Designing a nanobody against phosphinothricin acetyltransferase

The target is phosphinothricin acetyltransferase from Actinomycetes.

Target sequence: MSTIVRDAVPADAPGVAAVFEPYVRDSVVTFETDPPSVAAWESRLAADLPFVVLTVDGVVKGYAYASPWRPKPAYRHTVETTVYLSADATGQGHGRTLMARLLKRCKENGYRQAVAVVVAAPDESSLRLHEALGYEEAGRLTKVGWKQGQWLDTLLLQREL

Starting nanobody, numbered sequentially along the chain: QVQLQESGGGLVQPGGSLRLSCAASGFPIINHRMNWVRQAPEKGLEWVSAIKGPEGNTYYKDSVKGRFTVSRDNAKNTLYLQMNSLKPEDAAQYYCAKFTYIGRDLFAYRGQGTQVTVSS

In silico complex, binder last:
């Protein structure tokens, strides 16, 4: 069994889409309601911002990436960070490994702050992961999401890079 | 003003070679991920290769690894794709591309492309 964390390439788009789609359809942990197309993922993967994947025996089982935090130019040194794992790859430390590599890439590229937006849910595994990586709660937005017939809060988590 | 201009396409036989060029202006290519993408008739856009950062790390679609080499000349601000052992499935319009966020929107910059035709 070979587990590899590496920089992602656009050819990883089908695997990334496969990891994300169940969360879109079957959970509230993303506010996305229609999964992005493989082509949309390819475009994101071709961009300059850090994007990493975890593979097990050549199959993408997780990913993490940075995106712009906000549009105004003064925000250019801050990224939003995102991580997902296939359900069968959770609970094995892979999220920490992926995020550590992503944060290293973000620091190498000159970013200064990372923000994660995490849906407040009874399963706190994402919160605990981010706390273990040095993120601290910067705020809570109440009832800003609506999915599966319920109002949902988001937690804003932040760390310095 | 970001501008990209591809050249170097042509007709080759299977097993042949071509070298594509992409002249870039409006930004220094050394600081960005520069991509080669291609589009065959009635097919979608397909990512082929990239070169990234001052260190020049390179990336390839599996089907072209060992046959294609991406490189650049930072002083001329020019990206290259050396294509060896060409196969009929490599025939396409080839573009160099830069994918850039403006705010939160992702934009693709590419030129008019250059045609690669592979036939016996």
């Amino acid at each position: 069994m070979s587990t590899i964390v590496r920089d992602a390439v656009p050819a990883d788009a089908p695997g990334v889409a496969a990891v994300f789609e169940p969360y879109v359809r079957d959970s509230v942990v993303t506010f996305e309601t229609d999964p992005p197309s493989v082509a949309a993922w390819e475009s994101r993967l071709a961009a300059d911002l850090p994007f990493v994947v975890l593979t097990v025996d050549g199959v993408v089982k997780g990913y993490a990436y940075a995106s712009p935090w906000r549009p105004k130019p003064a925000y250019r040194h801050t990224v939003e960070t995102t991580v997902y794992l296939s359900a069968d790859a959770t609970g094995q430390g892979h999220g920490r490994t992926l995020m550590a590599r992503l944060l290293k890439r973000c620091k190498e590229n000159g970013y200064r702050q990372a923000v994660a937006v995490v849906v407040a849910a009874p399963d706190e595994s994402s919160l605990r992961l981010h706390e273990a990586l040095g993120y601290e709660e910067a705020g809570r937005l109440t009832k800003v999401g609506w999915k599966q017939g319920q109002w949902l809060d988001t937690l804003l988590l932040q760390r310095e890079l | 003003q970001v501008q990209l201009q591809e050249s170097g396409g042509g007709l080759v036989q299977p097993g042949g070679s071509l070298r594509l060029s992409c002249a870039a202006s409006g930004f220094p290519i050394i600081n960005h991920r520069m991509n080669w993408v291609r589009q065959a008739p009635e097919k979608g856009l397909e990512w082929v290769s990239a070169i990234k950062g001052p260190e020049g790390n390179t990336y390839y679609k599996d089907s072209v690894k060992g046959r294609f080499t991406v490189s650049r000349d930072n002083a001329k601000n020019t990206l290259y794709l050396q294509m060896n052992s060409l196969k009929p499935e490599d025939a396409a319009q080839y573009y160099c591309a830069k994918f850039t966020y403006i705010g939160r929107d992702l934009f693709a910059y590419r030129g008019q492309g250059t045609q690669v035709t592979v036939s016996s």

None of these binders has been made or assayed, so every structure and outcome is a computed prediction.

1. What does F99Y, in the binder's CDR3, do to the starting design? Prediction: a loss of affinity. F99 rests against S43, A46 and A47 on a target helix. Tyrosine adds only a hydroxyl, yet the variant has no reliable modelled pose. Burying a polar group may be costly here, but no new contacts are available to confirm that. The starting design remains the parent.

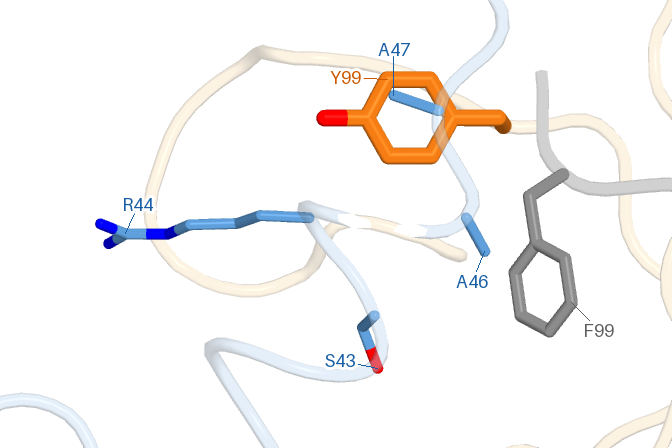
F99Y is shown with the old side chain in gray, the new one in orange, and target residues S43, R44, A46 and A47 in blue. Throughout, dashed lines are the polar contacts of just the one model drawn; the text follows the consensus of the predictions, so the two can differ.

2. How does the binder respond to three aromatic replacements, R33F/F99W/G103Y? Prediction: binding is weaker. In the parent, R33 of CDR1 lies against target A46 and hydrogen-bonds to the A47 backbone, F99 covers the same helix, and G103 grazes target P68 and P71. The variant cannot be placed with confidence. Its rings may crowd the interface, though none can be blamed individually.

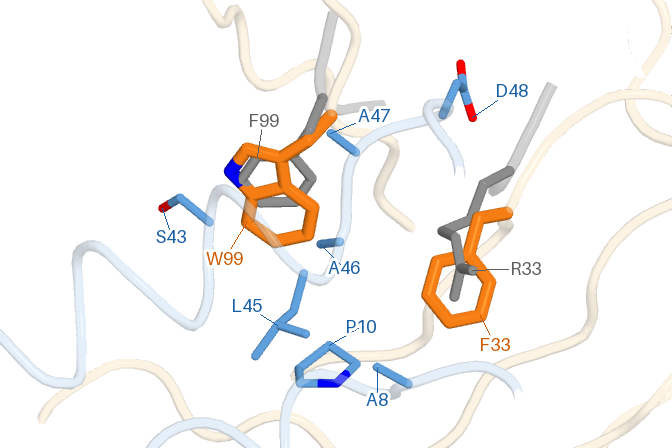
R33F and F99W are shown near target P10, S43, A46, A47 and D48.

3. What follows from R33I/L106F? Prediction: affinity decreases. Isoleucine puts a branched hydrophobic group in place of the long, charged arginine, while phenylalanine enlarges a CDR3 residue that sits against target S43 and R44. No dependable pose emerges, so a poor fit at either site is possible.

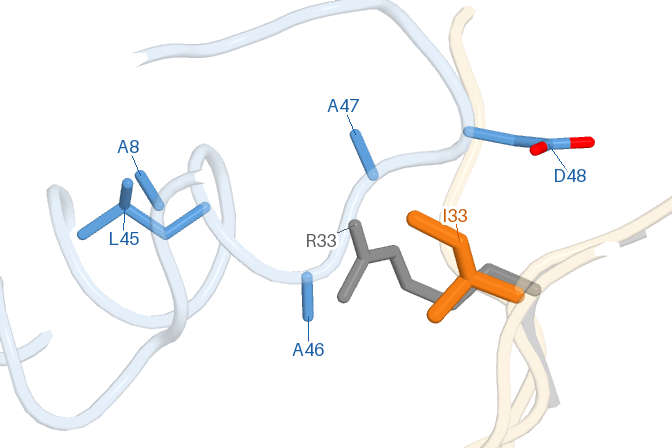
R33I is shown with target A8, L45, A46, A47 and D48.

4. What about R33M alone? Prediction: affinity increases. Methionine gives up arginine's hydrogen bond to the target A47 backbone, but keeps the contact with A46 and its own backbone bond to D48, and it reaches P10. Elsewhere, binder W47 leaves target V9, and binder Y59 loses its hydrogen bond and packing with target D7. A flexible, nonpolar chain seems to suit the surface between proline and alanine well enough to outweigh these losses. This variant becomes the parent.

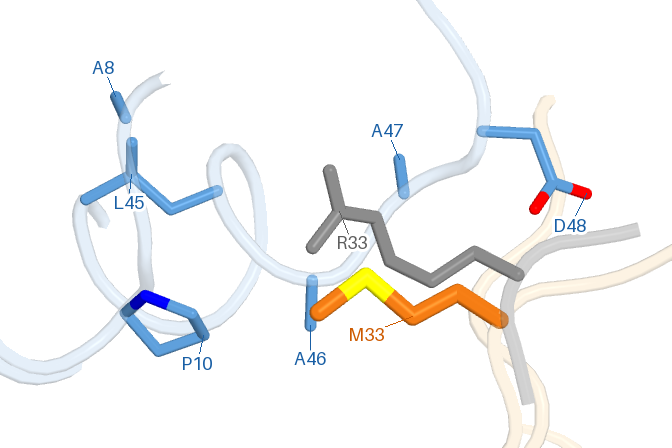
R33M is shown among target A8, P10, A46, A47 and D48.

5. How does N35G/G103D/L106Y fare? Prediction: a large loss. In the parent, N35 of CDR1 brushes target A46, G103 lies lightly against target P68 and P71, and L106 meets target S43 and R44. The variant has no convincing bound arrangement. A charge near the prolines, a bulkier residue at the helix or a looser backbone at position 35 could each contribute.

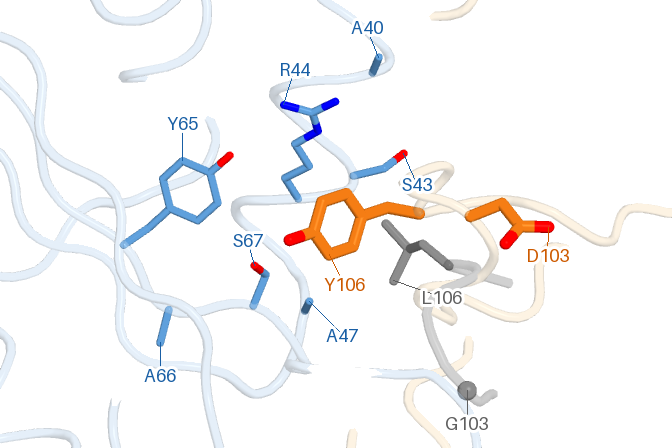
L106Y and G103D are shown with target S43, R44, A47, Y65 and S67.

6. What happens with F99Y/R104V? Prediction: binding is stronger. Y99 covers target S43, A46 and A47 just as phenylalanine does. V104 keeps arginine's packing against the target loop at R70 and P71 but gives up its salt bridge to E80, which therefore appears dispensable. Because F99Y alone is a predicted loss in the starting design, valine is a tempting explanation, but tyrosine may behave differently alongside M33 and V104. Both replacements pass into the new parent.

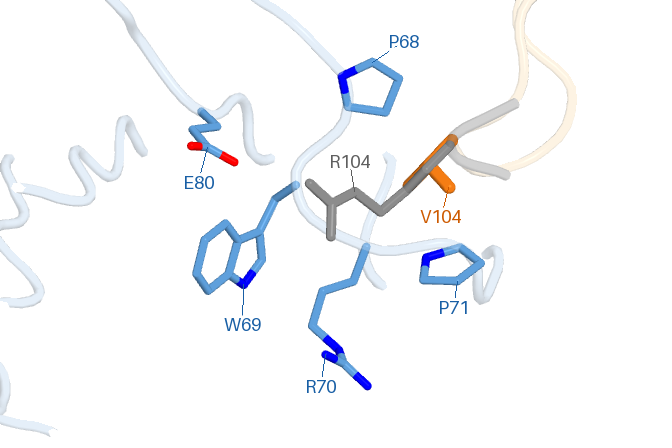
R104V is shown beside target P68, W69, R70, P71 and E80.

7. Does T100A/A108M, in CDR3, alter the picture? Prediction: the pair is tolerated, with affinity about unchanged. Neither position makes a consistent target contact before or after. The hydrogen bond from binder N35 to the target A46 backbone disappears with no apparent net cost. The parent is kept.

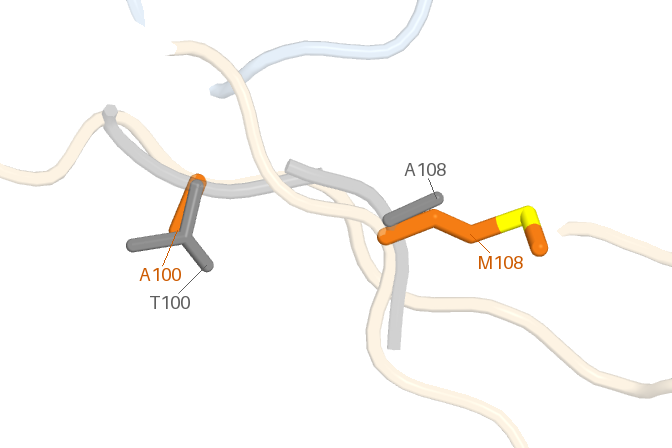
T100A and A108M are shown with no target residue close enough to draw.

8. What is the effect of Y99L/Y101V/L106D? Prediction: the combination is severely damaging. The parent's Y99 and L106 lie along the target helix, while Y101 touches target L49 and P68. Removing two rings and making a leucine charged plausibly strips away much of the packing surface, although the variant yields no trustworthy pose in which to check this.

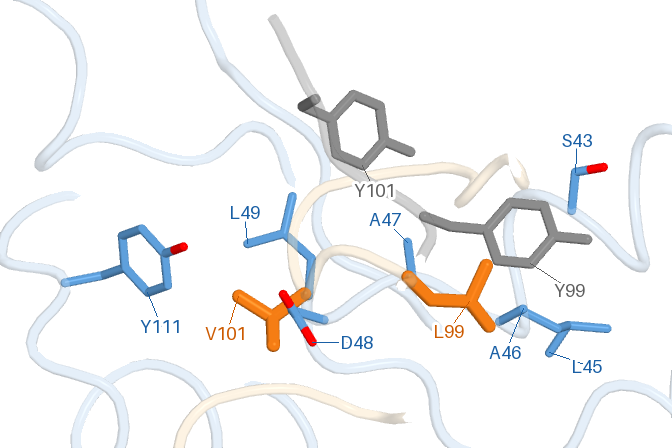
Y99L and Y101V are laid onto the parent's pose near target S43, A46, A47 and L49.

9. Where does Y99M/G103A lead? Prediction: affinity decreases sharply. M99 still reaches target S43, A46 and A47, and A103 settles against P71, where glycine only skims P68 and P71. These contacts do not explain the drop. Position 99 may need a flat ring, or the loop may need glycine's backbone freedom at 103.

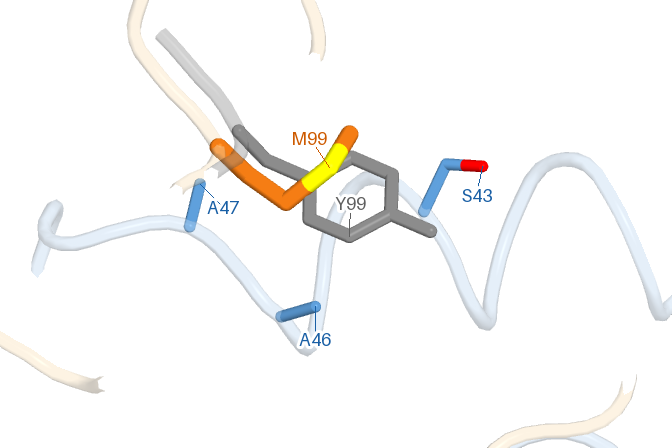
Y99M is shown against target S43, A46 and A47.

10. How does Y99F/V104N/A108V compare with the parent? Prediction: binding is weaker. F99 retains the helix contacts, and position 108 still has no lasting partner. N104 stays against target R70 and P71 and adds a hydrogen bond to the P68 backbone, while binder N35 loses its bond to target A46. The new bond may not repay the cost of drawing an amide out of water, but the three replacements cannot be separated.

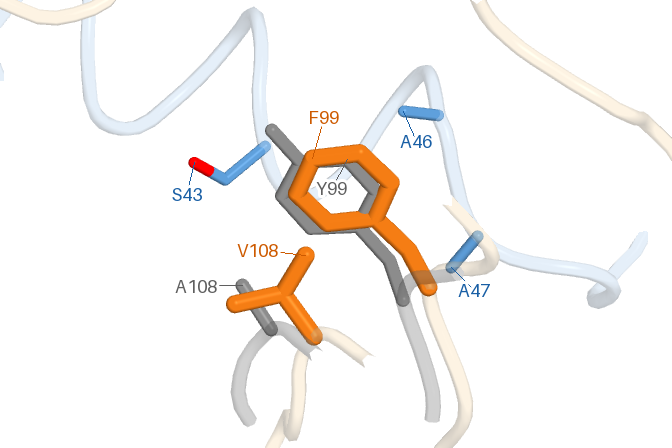
Y99F and A108V are shown with target S43, A46 and A47.

11. What comes of E55G/V104Q/F107E? Prediction: a loss. Q104 keeps valine's contacts with target R70 and P71, adds packing against P68, and hydrogen-bonds to the backbones of P68 and W69. Binder positions 55, in CDR2, and 107, in CDR3, have no persistent target contact in either design. The richer contacts do not account for the result; burying glutamine or disturbing the binder's own loops might.

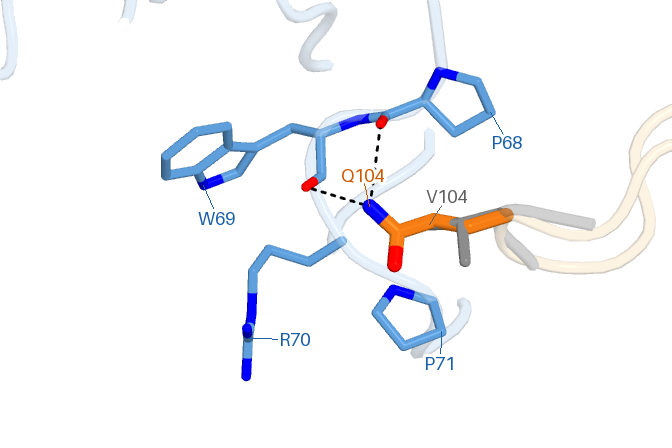
V104Q is shown next to target P68, W69, R70 and P71.

12. What does H32E/E55R/T100A do? Prediction: a gain in affinity. H32, in CDR1, touches and hydrogen-bonds to target D48, whereas E32 puts a like charge near it, which is normally unfavorable. Positions 55 and 100 make no steady contact before or after. Elsewhere, binder framework residue W47 gains packing and a backbone hydrogen bond with target E42, and binder L106 reaches target A47. The binder loses its M33 bond to D48, its N35 bond to A46 and its Y99 contact with A47. This suggests a shifted seat on the helix, with no single replacement clearly responsible. All three are carried into the new parent.

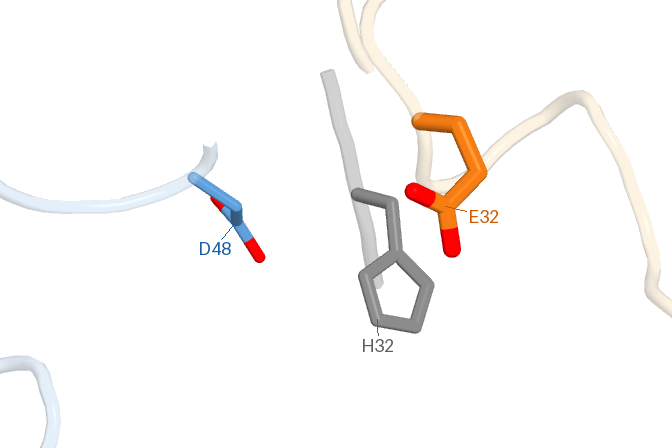
H32E is shown beside target D48.

13. How does A108M behave on its own? Prediction: affinity decreases. Neither alanine nor methionine engages the target consistently, so contacts offer no explanation. The same replacement is tolerated together with T100A in variant 7, which suggests an indirect effect that depends on the rest of the binder.

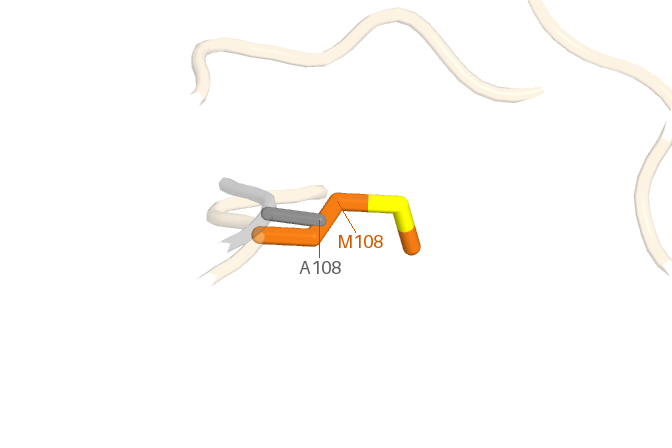
A108M is shown with no target residue near enough to include.

14. What is the result of G103P? Prediction: binding is much weaker. G103 makes only glancing contact with target P68 and P71, yet with proline there the binder finds no well-defined pose. Proline restricts the backbone and removes its amide hydrogen, so CDR3 may rely on a shape that glycine permits.

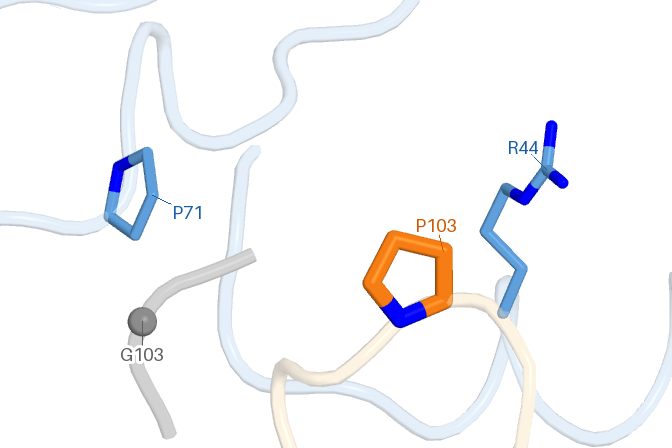
G103P is laid onto the parent's pose with target R44 and P71.

15. What happens with Y99F/Y101W/V104W? Prediction: a large loss of affinity. In the parent, Y99 meets target S43 and A46, Y101 spans A47, L49 and P68, and V104 leans on R70 and P71. The variant's placement is too uncertain to show new contacts. Two tryptophans may be too bulky for these sites, though Y99F could also contribute.

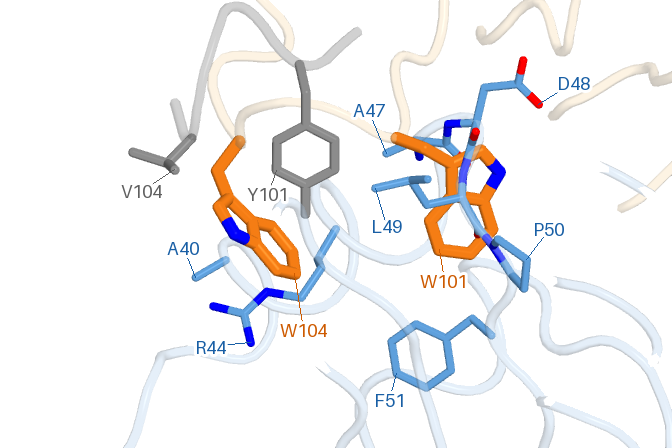
Y101W and V104W are laid onto the parent's pose near target R44, A47, D48, L49 and P50.

16. How does Y59L, in CDR2, affect the design? Prediction: it is highly damaging. Y59 rests against target V9, and the leucine variant has no reliable pose. Since this is the only replacement, hydrophobic character alone appears insufficient here. Tyrosine's shape or reach may matter, either at V9 or in supporting nearby binder residues.

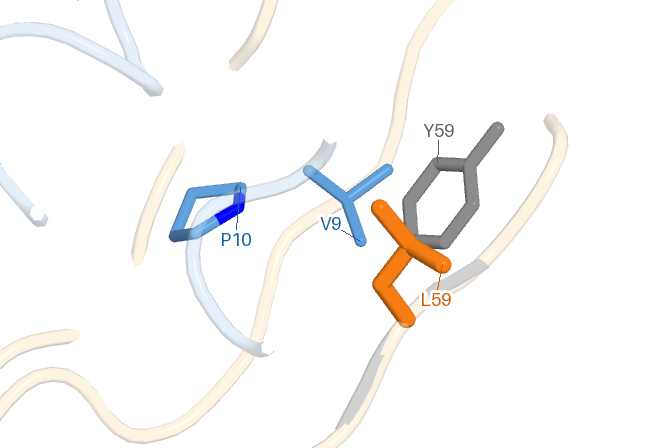
Y59L is laid onto the parent's pose beside target V9 and P10.

The best design overall is variant 12, which carries H32E/R33M/E55R/F99Y/T100A/R104V. Its predicted binding is much stronger than that of the starting design, and its interface is modelled with moderate confidence.

Final sequence: QVQLQESGGGLVQPGGSLRLSCAASGFPIINEMMNWVRQAPEKGLEWVSAIKGPRGNTYYKDSVKGRFTVSRDNAKNTLYLQMNSLKPEDAAQYYCAKYAYIGVDLFAYRGQGTQVTVSS

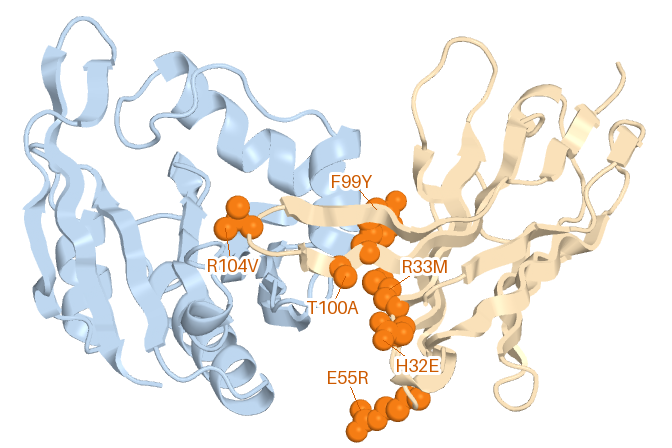
The final complex is shown with the target in pale blue, the binder in pale orange, and side chains that differ from the start as orange spheres.

Against this target, the predictions favor largely nonpolar packing along the helix around S43 and A46 and on the surfaces beside it. On one side, the binder offers a flexible methionine at 33 to target P10 and A46, a tyrosine at 59 to V9, and its framework W47 to P10, A11 and E42. In CDR3, the favored pattern is an aromatic ring at 99 and leucine at 106 against the helix, tyrosine at 101 across target A47, L49 and P68, and a compact valine at 104 against target R70 and P71, with glycine kept at 103. Single replacements support M33, Y59 and G103 most directly. The preferences at 101, 104 and 106, and the value of E32, R55 and A100, rest on combined changes.

The predictions disfavor proline at 103, leucine at 59 and, in the final background, methionine at 108. They also disfavor combinations that remove the ring at 99, add several bulky aromatics, or bring aspartate to 103 or 106. Extra polar contacts at 104 bring no predicted gain in the combinations tried, so the modelled interface appears to reward a close fit more than additional hydrogen bonds.